Side-chain replacements in a minibinder against a cobalamin-binding protein

The target is a cobalamin B12-binding domain-containing protein from Bacillaceae.

Target sequence: MFSHTDKLSTALLKGDYFTSWHIIQQHINDGLNTYFIFDNVIRNAMYEIGQMWEENLINVADEHLATSICDYVLTRYGFSNISQTGIQNRAMVFCIEGEDHYLGAKMAASVLQEAGWQVQYLGPNLPLEFALYSARKWKPEVIGLSVSLTLHLPKLKEYITALEQLPHKPTVIVGSRLLEKYDFTPYITKTTVTANRVTDLQQFIEQHMVNVNE

Starting binder sequence: GELTLDELLRMMARHFARNGLSEEDMRQVLKLNGLTDDEIDQAVGYVAREFPEIFSRIRGASERARRGPATLSPSTRRKLNKFLNENFKYLRQ

In silico complex, binder last:
Amino acid sequence: MFSHTDKLSTALLKGDYFTSWHIIQQHINDGLNTYFIFDNVIRNAMYEIGQMWEENLINVADEHLATSICDYVLTRYGFSNISQTGIQNRAMVFCIEGEDHYLGAKMAASVLQEAGWQVQYLGPNLPLEFALYSARKWKPEVIGLSVSLTLHLPKLKEYITALEQLPHKPTVIVGSRLLEKYDFTPYITKTTVTANRVTDLQQFIEQHMVNVNE
Amino acid sequence: GELTLDELLRMMARHFARNGLSEEDMRQVLKLNGLTDDEIDQAVGYVAREFPEIFSRIRGASERARRGPATLSPSTRRKLNKFLNENFKYLRQ
Repeated sequence: MFSHTDKLSTALLKGDYFTSWHIIQQHINDGLNTYFIFDNVIRNAMYEIGQMWEENLINVADEHLATSICDYVLTRYGFSNISQTGIQNRAMVFCIEGEDHYLGAKMAASVLQEAGWQVQYLGPNLPLEFALYSARKWKPEVIGLSVSLTLHLPKLKEYITALEQLPHKPTVIVGSRLLEKYDFTPYITKTTVTANRVTDLQQFIEQHMVNVNE
Repeated sequence: GELTLDELLRMMARHFARNGLSEEDMRQVLKLNGLTDDEIDQAVGYVAREFPEIFSRIRGASERARRGPATLSPSTRRKLNKFLNENFKYLRQ
């Protein structure tokens, strides 16, 4: 059941950047960390907007406006939290071809940057050919791949197979809210990492950084 | 306005054809979205008969799919509408 009482979703739908940022700033001032803000404040607002879209309470222009304002807020948040470390870890993050729900991938990229990683965020709707080209060139050790629609899952297997077989053997992390409801086993390998929430990505980063620090 | 079920099914068929996906891939996605084996046979058979040129371009498109049930049950229609609107609503411009 949905109720349109979320202050952030309301501000996003009005195109009100300043109110949207103020809400995020208040959570920061309350001492809440990036993982809480992304997994609860931003995720809940985006979920509410998605429900309104499904129920025809808003149209596509309304949804696009809200996404645009949220994108701007996330960009500002990311600049405030960039870590300046000598860490050599590299991650490449993008959405599967045809996937335009990109804010989850952007949040994943932001989390990696906050942890000090070098990140190439390639955005939504990236065909496999170009993902392979960029990954061969830059050789990221981690590839974050976002999928949000069950329709795209058959293509996910093709992506994972090709990316995991690159000569430098990157770890592929599949990010998706679909993991709450669906078994991804047919579409991934035993070495593929999955992340439903930004907190799942946090756990991966912490474990990976321990191994690197040996 | 809302897209009709036929329009949504056509969009699904085109998606599988354009992306080099197979009839088996389609059946697996439908199963993931809660359709029973009988309901999947209904859906795939309907696509095969209503959009034969598009269906023929789907990898592994079977002749036996065309011989499946002729109509979509109310349960199949409800499940297909839910699944297809969730996946294609954002892509309608």

All structures here are computed, so every effect on binding is a prediction rather than a measurement.

Step 1 is F16E. Phe16, in the binder's first helix, rests against the target's Leu151. Predicted affinity falls, and the starting design stays. Glu16 makes no lasting contact with the target, and the binder's His15 loses its hydrogen bond to the Leu151 backbone. A charged carboxylate is probably a poor substitute for an aromatic ring beside a nonpolar leucine.

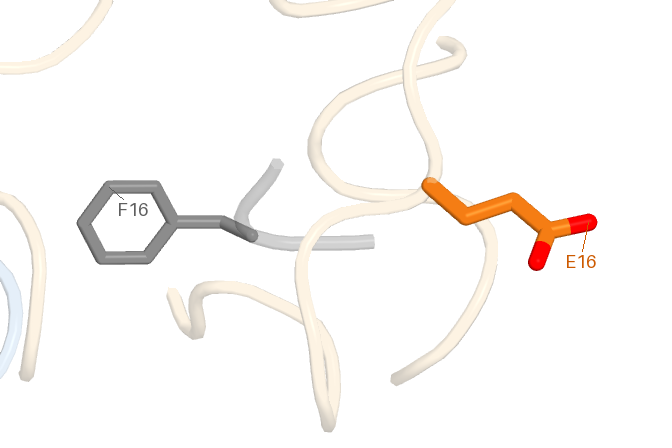
F16E with the old binder laid onto the new pose, the old side chain gray and the new one orange; target residues, blue in these close-ups, are too distant to appear here. Throughout, dashed lines are the polar contacts of just the one model drawn; the text counts only contacts that most of the models share.

Step 2, F88L, replaces another phenylalanine that touches the target's Leu151, this one in the binder's sixth helix. Computed binding goes down, so Phe88 is kept. The complex cannot be modeled reliably, which leaves the new contacts unknown. Leucine is also hydrophobic, so the size or flat shape of the ring may be what matters.

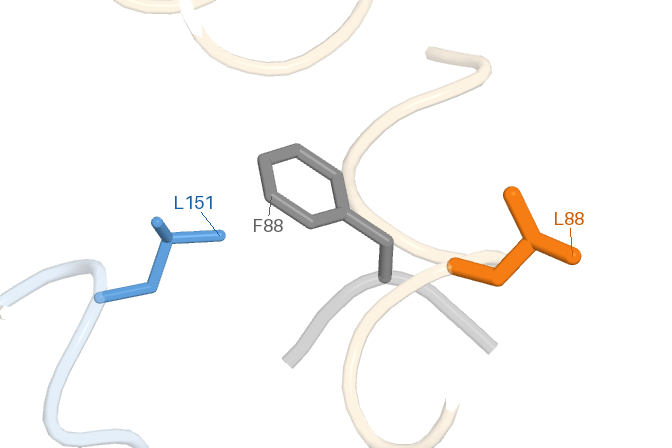
F88L, shown with the target's Leu151.

In step 3 the replacement is N33H, in the binder's second helix, where Asn33 hydrogen-bonds to the target's Thr150. The result is a large predicted gain, and this becomes the best design so far. His33 hydrogen-bonds to both Thr150 and Tyr182 of the target and also lies against them. Elsewhere, the binder's Phe83 meets target Leu151, while its Asn19 eases away from target Lys155. Histidine likely suits this spot because its ring offers polar nitrogens and a flat surface together, matching residues that each carry a hydroxyl on a nonpolar frame.

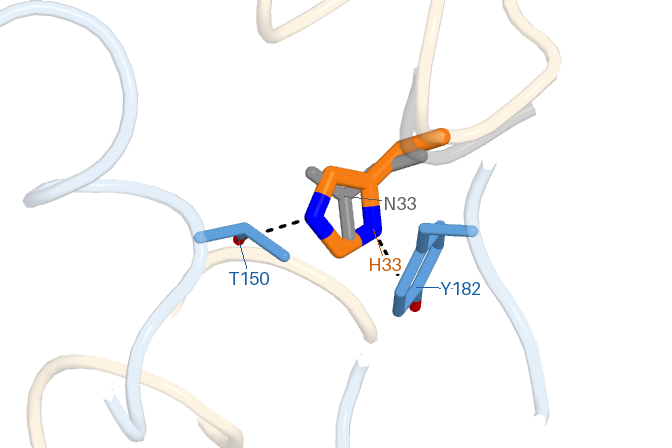
N33H beside the target's Thr150 and Tyr182.

Step 4 tries N87V. The binder's Asn87, in the sixth helix, touches the target's Leu149 and Leu151, and hydrogen-bonds to the Thr150 side chain and the backbone of Thr150 and Leu151. Predicted affinity falls, and the replacement is dropped. Val87 keeps only the contact with Leu151. Valine has no polar side-chain atoms, so it probably leaves the target's polar groups here without a partner.

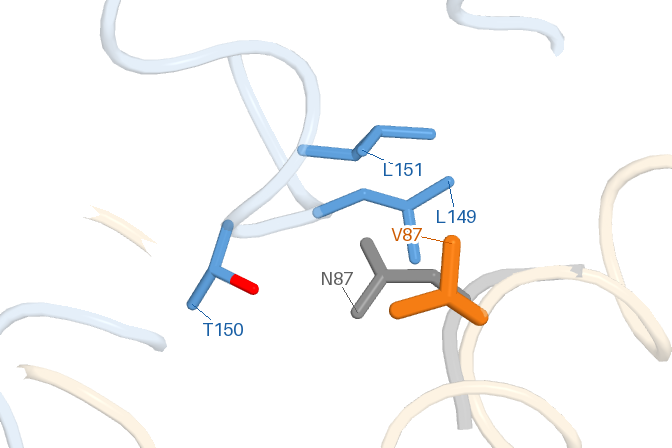
N87V with the target's Leu149, Thr150 and Leu151.

Step 5 is L32A, which shortens a leucine in the binder's second helix that sits against the target's Thr150 and Tyr182. Computed binding goes down sharply, and Leu32 stays. No dependable pose emerges, but a plausible explanation is that alanine's methyl group cannot fill the space the leucine occupied.

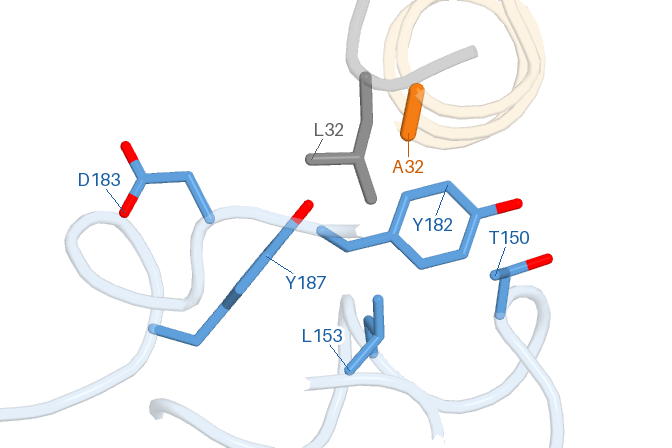
L32A among the target's Thr150, Leu153, Tyr182, Asp183 and Tyr187.

Step 6, D25F, changes an aspartate earlier in the same helix that touches the target's Pro154. A large predicted loss follows, and Asp25 is kept. Again the binder's placement is too uncertain to read contacts from. Aromatic rings often pair well with proline, but this position may have no room for one.

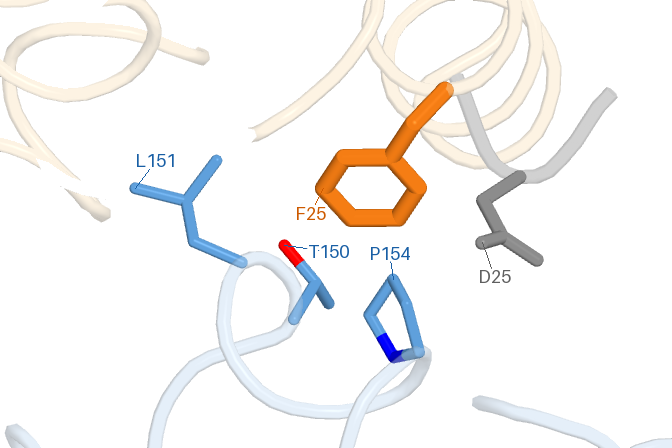
D25F near the target's Thr150, Leu151 and Pro154.

Step 7 makes N19Q in the binder's first helix, where Asn19 only grazes the target's Lys155. Predicted affinity is essentially unchanged, and the best design so far keeps Asn19. Gln19 forms a hydrogen bond to Lys155 through its backbone. Such a bond may add little at the edge of an interface, where water can serve as a partner instead.

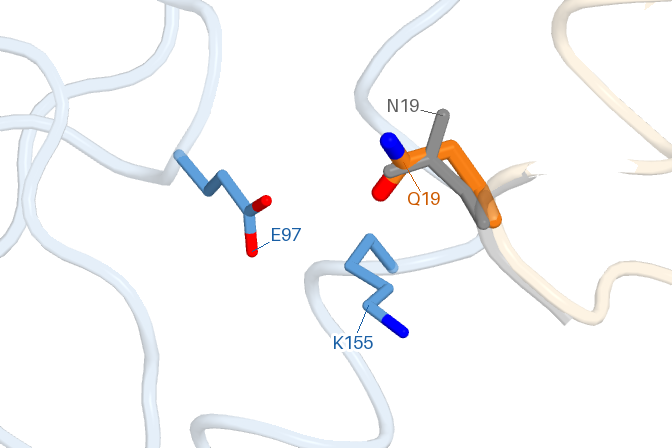
N19Q with the target's Glu97 and Lys155.

Step 8 combines H33I, F83L and Y90Q. The binder's His33 touches and hydrogen-bonds to target Thr150 and Tyr182, and its Phe83 touches target Leu151. Its Tyr90, in the sixth helix with Phe83, contacts the target's Trp53, His101 and Leu149 and hydrogen-bonds to the Gly50 backbone. Together they bring a predicted loss, and none is kept. Ile33 preserves the packing without the hydrogen bonds, and Leu83 has no regular partner. Gln90 stays against Trp53 and Leu149 but trades the Gly50 bond for one to His101. Losing the bonds of His33 is a reasonable suspect given step 3, although the effects cannot be separated.

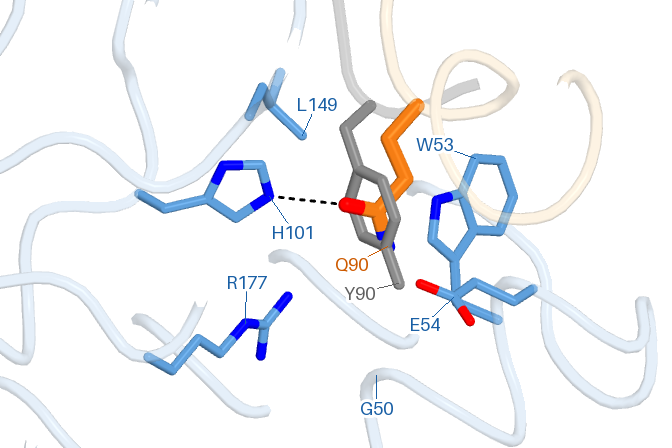
Y90Q with target residues including Gly50, Trp53, His101 and Leu149.

Step 9 is R18D, a charge reversal in the binder's first helix at a residue with no consistent target contact. Predicted affinity rises, and Asp18 joins His33 in the best design so far. The aspartate does not engage the target either, so the contacts do not explain the gain. An effect on overall charge or on the binder's own fold is possible.

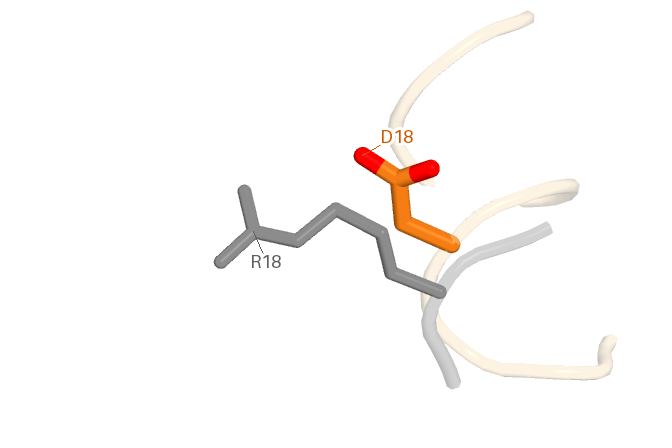
R18D, with no target residue near enough to draw.

Step 10 brings together D25P, Q28L and F88L. The binder's Asp25 touches target Pro154, its Gln28 in the same helix touches target Pro186 and Tyr187, and its Phe88 touches target Leu151. Computed binding goes down a long way, and the set is discarded. Pro25 and Leu88 keep their partners, while Leu28 retains only Tyr187. F88L already gave a predicted loss alone, and proline, lacking a backbone NH, may disturb the second helix. No single replacement can be assigned the whole effect.

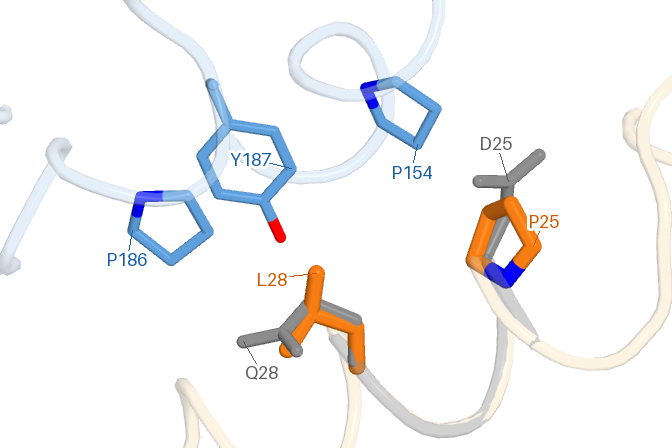
Q28L and D25P with the target's Pro154, Pro186 and Tyr187.

In step 11 the replacements are N19R, F83M and Y90H. The binder's Asn19 brushes target Lys155 and its Phe83 lies against target Leu151. Its Tyr90 touches the target's Trp53, Glu54, His101 and Leu149, with hydrogen bonds to Glu54 and the Gly50 backbone. This is a predicted gain, and all three enter the best design so far. Arg19 and Met83 make only glancing contact with Lys155 and Leu151, respectively. His90 keeps a ring against Trp53 and His101 but gives up the hydrogen bonds. Although the binder's Val29 now reaches target Thr150, the interface mostly loses contacts, so they offer no clear reason for the gain, and no one replacement can take the credit.

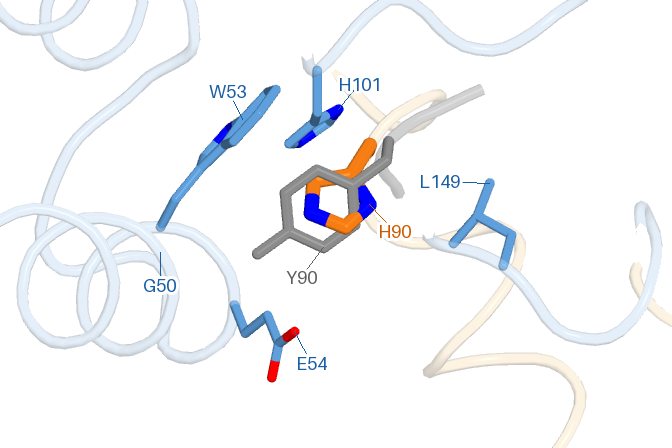
Y90H with the target's Gly50, Trp53, Glu54, His101 and Leu149.

Step 12 applies L32A to this updated binder, whose Leu32 touches the target's Thr150, Tyr182, Asp183 and Tyr187. Predicted affinity falls steeply, and the leucine stays. Ala32 reaches only Tyr182. With step 5, this suggests that a sizable nonpolar side chain is needed to span the gap between the target's Thr150 helix and its Tyr182 loop.

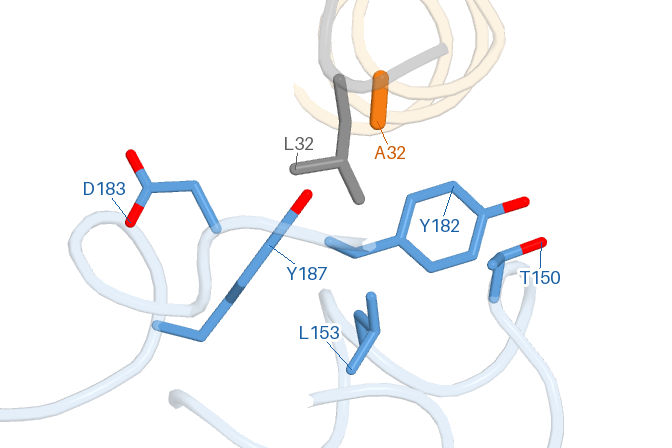
L32A with the target's Thr150, Leu153, Tyr182, Asp183 and Tyr187.

Step 13 groups F16R, E86Q and F88L. The binder's Phe16 and Phe88 both touch target Leu151, while its Glu86, in the sixth helix, skims the target's Leu149, Lys181 and Tyr182. The outcome is a large predicted loss, and none is carried forward. Arg16 and Leu88 lose steady contact, and Gln86 remains marginal. The binder's His15 also lets go of Leu151, and a new salt bridge from its Arg19 to target Glu97 evidently does not compensate. Stripping both rings from around Leu151 is the likeliest cause, in line with steps 1 and 2.

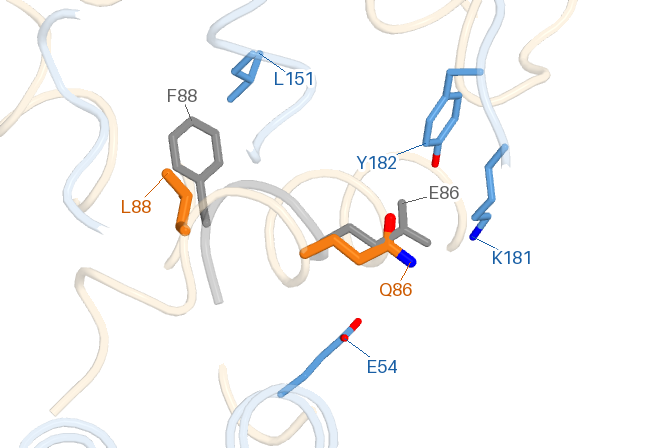
E86Q and F88L with the target's Glu54, Leu151, Lys181 and Tyr182.

Step 14, S75R, changes a serine in the binder's sixth helix that has no regular partner on the target. Computed binding stays about level, and Ser75 is retained. Arg75 finds no partner either, probably because the position lies away from the interface. The binder's Leu32 loses contact with target Asp183 at no apparent cost.

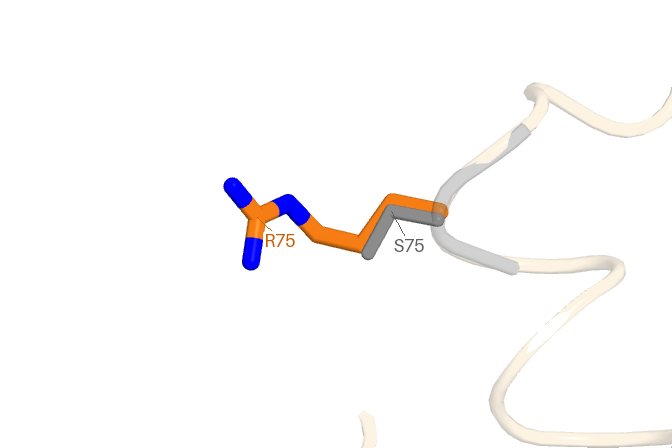
S75R, with no target residue within drawing distance.

Step 15 makes L21K, K89R and H90Y. The binder's Leu21, in the loop after its first helix, touches target Pro154. Its Lys89 touches target Glu54, and its His90 touches target Trp53 and His101. Predicted affinity falls far, and the best design so far is unchanged. Lys21 leaves Pro154, hydrogen-bonds to the Leu151 backbone and lies against the like-charged Lys155. Arg89 adds hydrogen bonds to the backbone of Trp53 and Glu54, and Tyr90 regains Leu149. Meanwhile, the binder's His15 loses its bond to Leu151, and its Gln28 leaves Pro186 and Tyr187. Putting a charge in place of Leu21 may shift the binder, but these replacements are not tested separately.

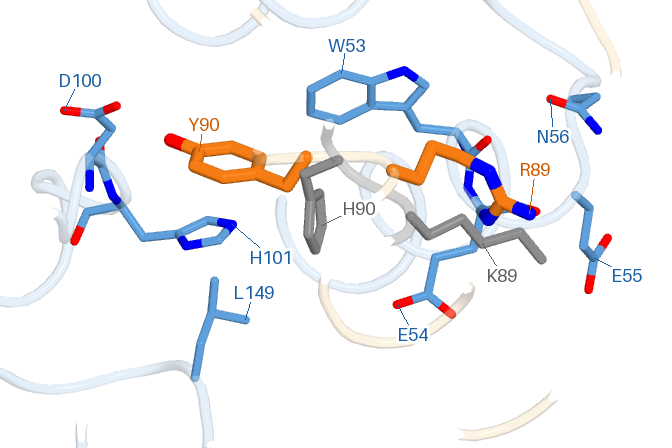
H90Y and K89R with target residues including Trp53, Glu54, His101 and Leu149.

Step 16 is D25E, which lengthens the binder's aspartate beside target Pro154 by a methylene group and keeps its charge. Computed binding goes down sharply, so Asp25 stays. Glu25 still touches Pro154 and gains a salt bridge to the target's Lys155. However, the binder's Leu21 moves from Pro154 to Leu151, and its His15 loses both its packing and its hydrogen bond there. The longer side chain seems to displace its neighbors, which would fit the result with the bulky phenylalanine too.

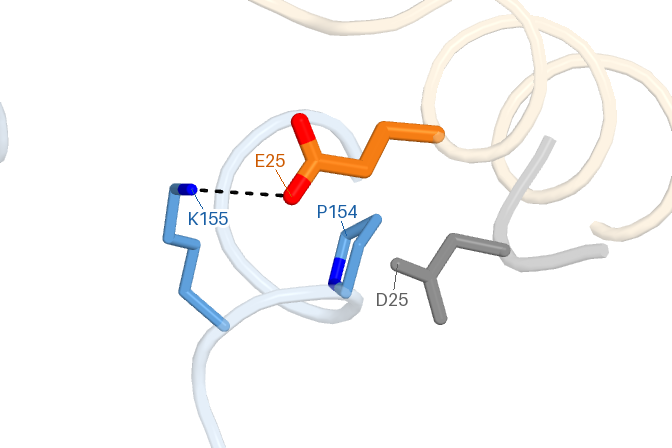
D25E with the target's Pro154 and Lys155.

The best design overall is the one from step 11, carrying R18D, N19R, N33H, F83M and Y90H. It shows a large predicted gain over the start, and its interface is modeled with confidence.

Final binder sequence: GELTLDELLRMMARHFADRGLSEEDMRQVLKLHGLTDDEIDQAVGYVAREFPEIFSRIRGASERARRGPATLSPSTRRKLNKMLNENFKHLRQ

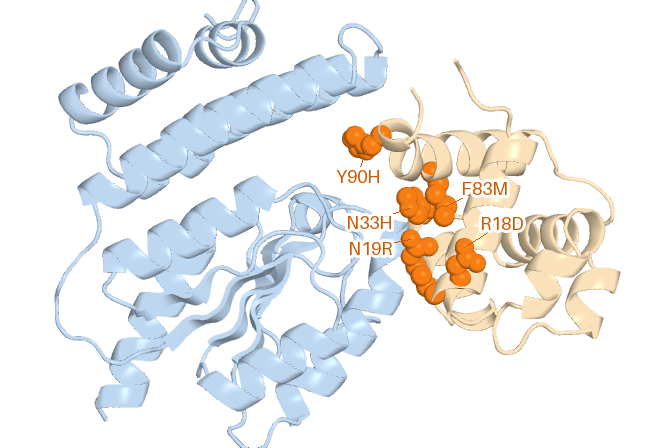
The whole final complex, with the target pale blue, the binder pale orange and the side chains that differ from the start as orange spheres.

The predictions favor a binder that fits closely around the target's Thr150, Leu151 and Pro154 and extends to the loop holding Tyr182 and Tyr187. At Leu151, they favor aromatic rings at binder positions 16 and 88, with His15 and Asn87 supplying hydrogen bonds to the target's backbone. At Thr150 and Tyr182, they favor a full-sized hydrophobic side chain such as Leu32, next to His33, which both packs and hydrogen-bonds and gives the largest predicted gain from a single replacement. Beside Pro154, the short Asp25 is preferred to every alternative tried.

The support is weaker for keeping the binder's Leu21 against target Pro154, its Gln28 against Pro186 and Tyr187, and its His90 against Trp53 and His101, since these change only in combinations. Asp18 is also favored, for reasons the contacts do not reveal.

The models argue against a charge at binder position 16, smaller side chains at 32 or 88, a nonpolar one at 87, and longer or bulkier ones at 25. They also disfavor changes that cost His15 its bond to the target's Leu151, which accompany a predicted loss each time, even when a new salt bridge forms nearby.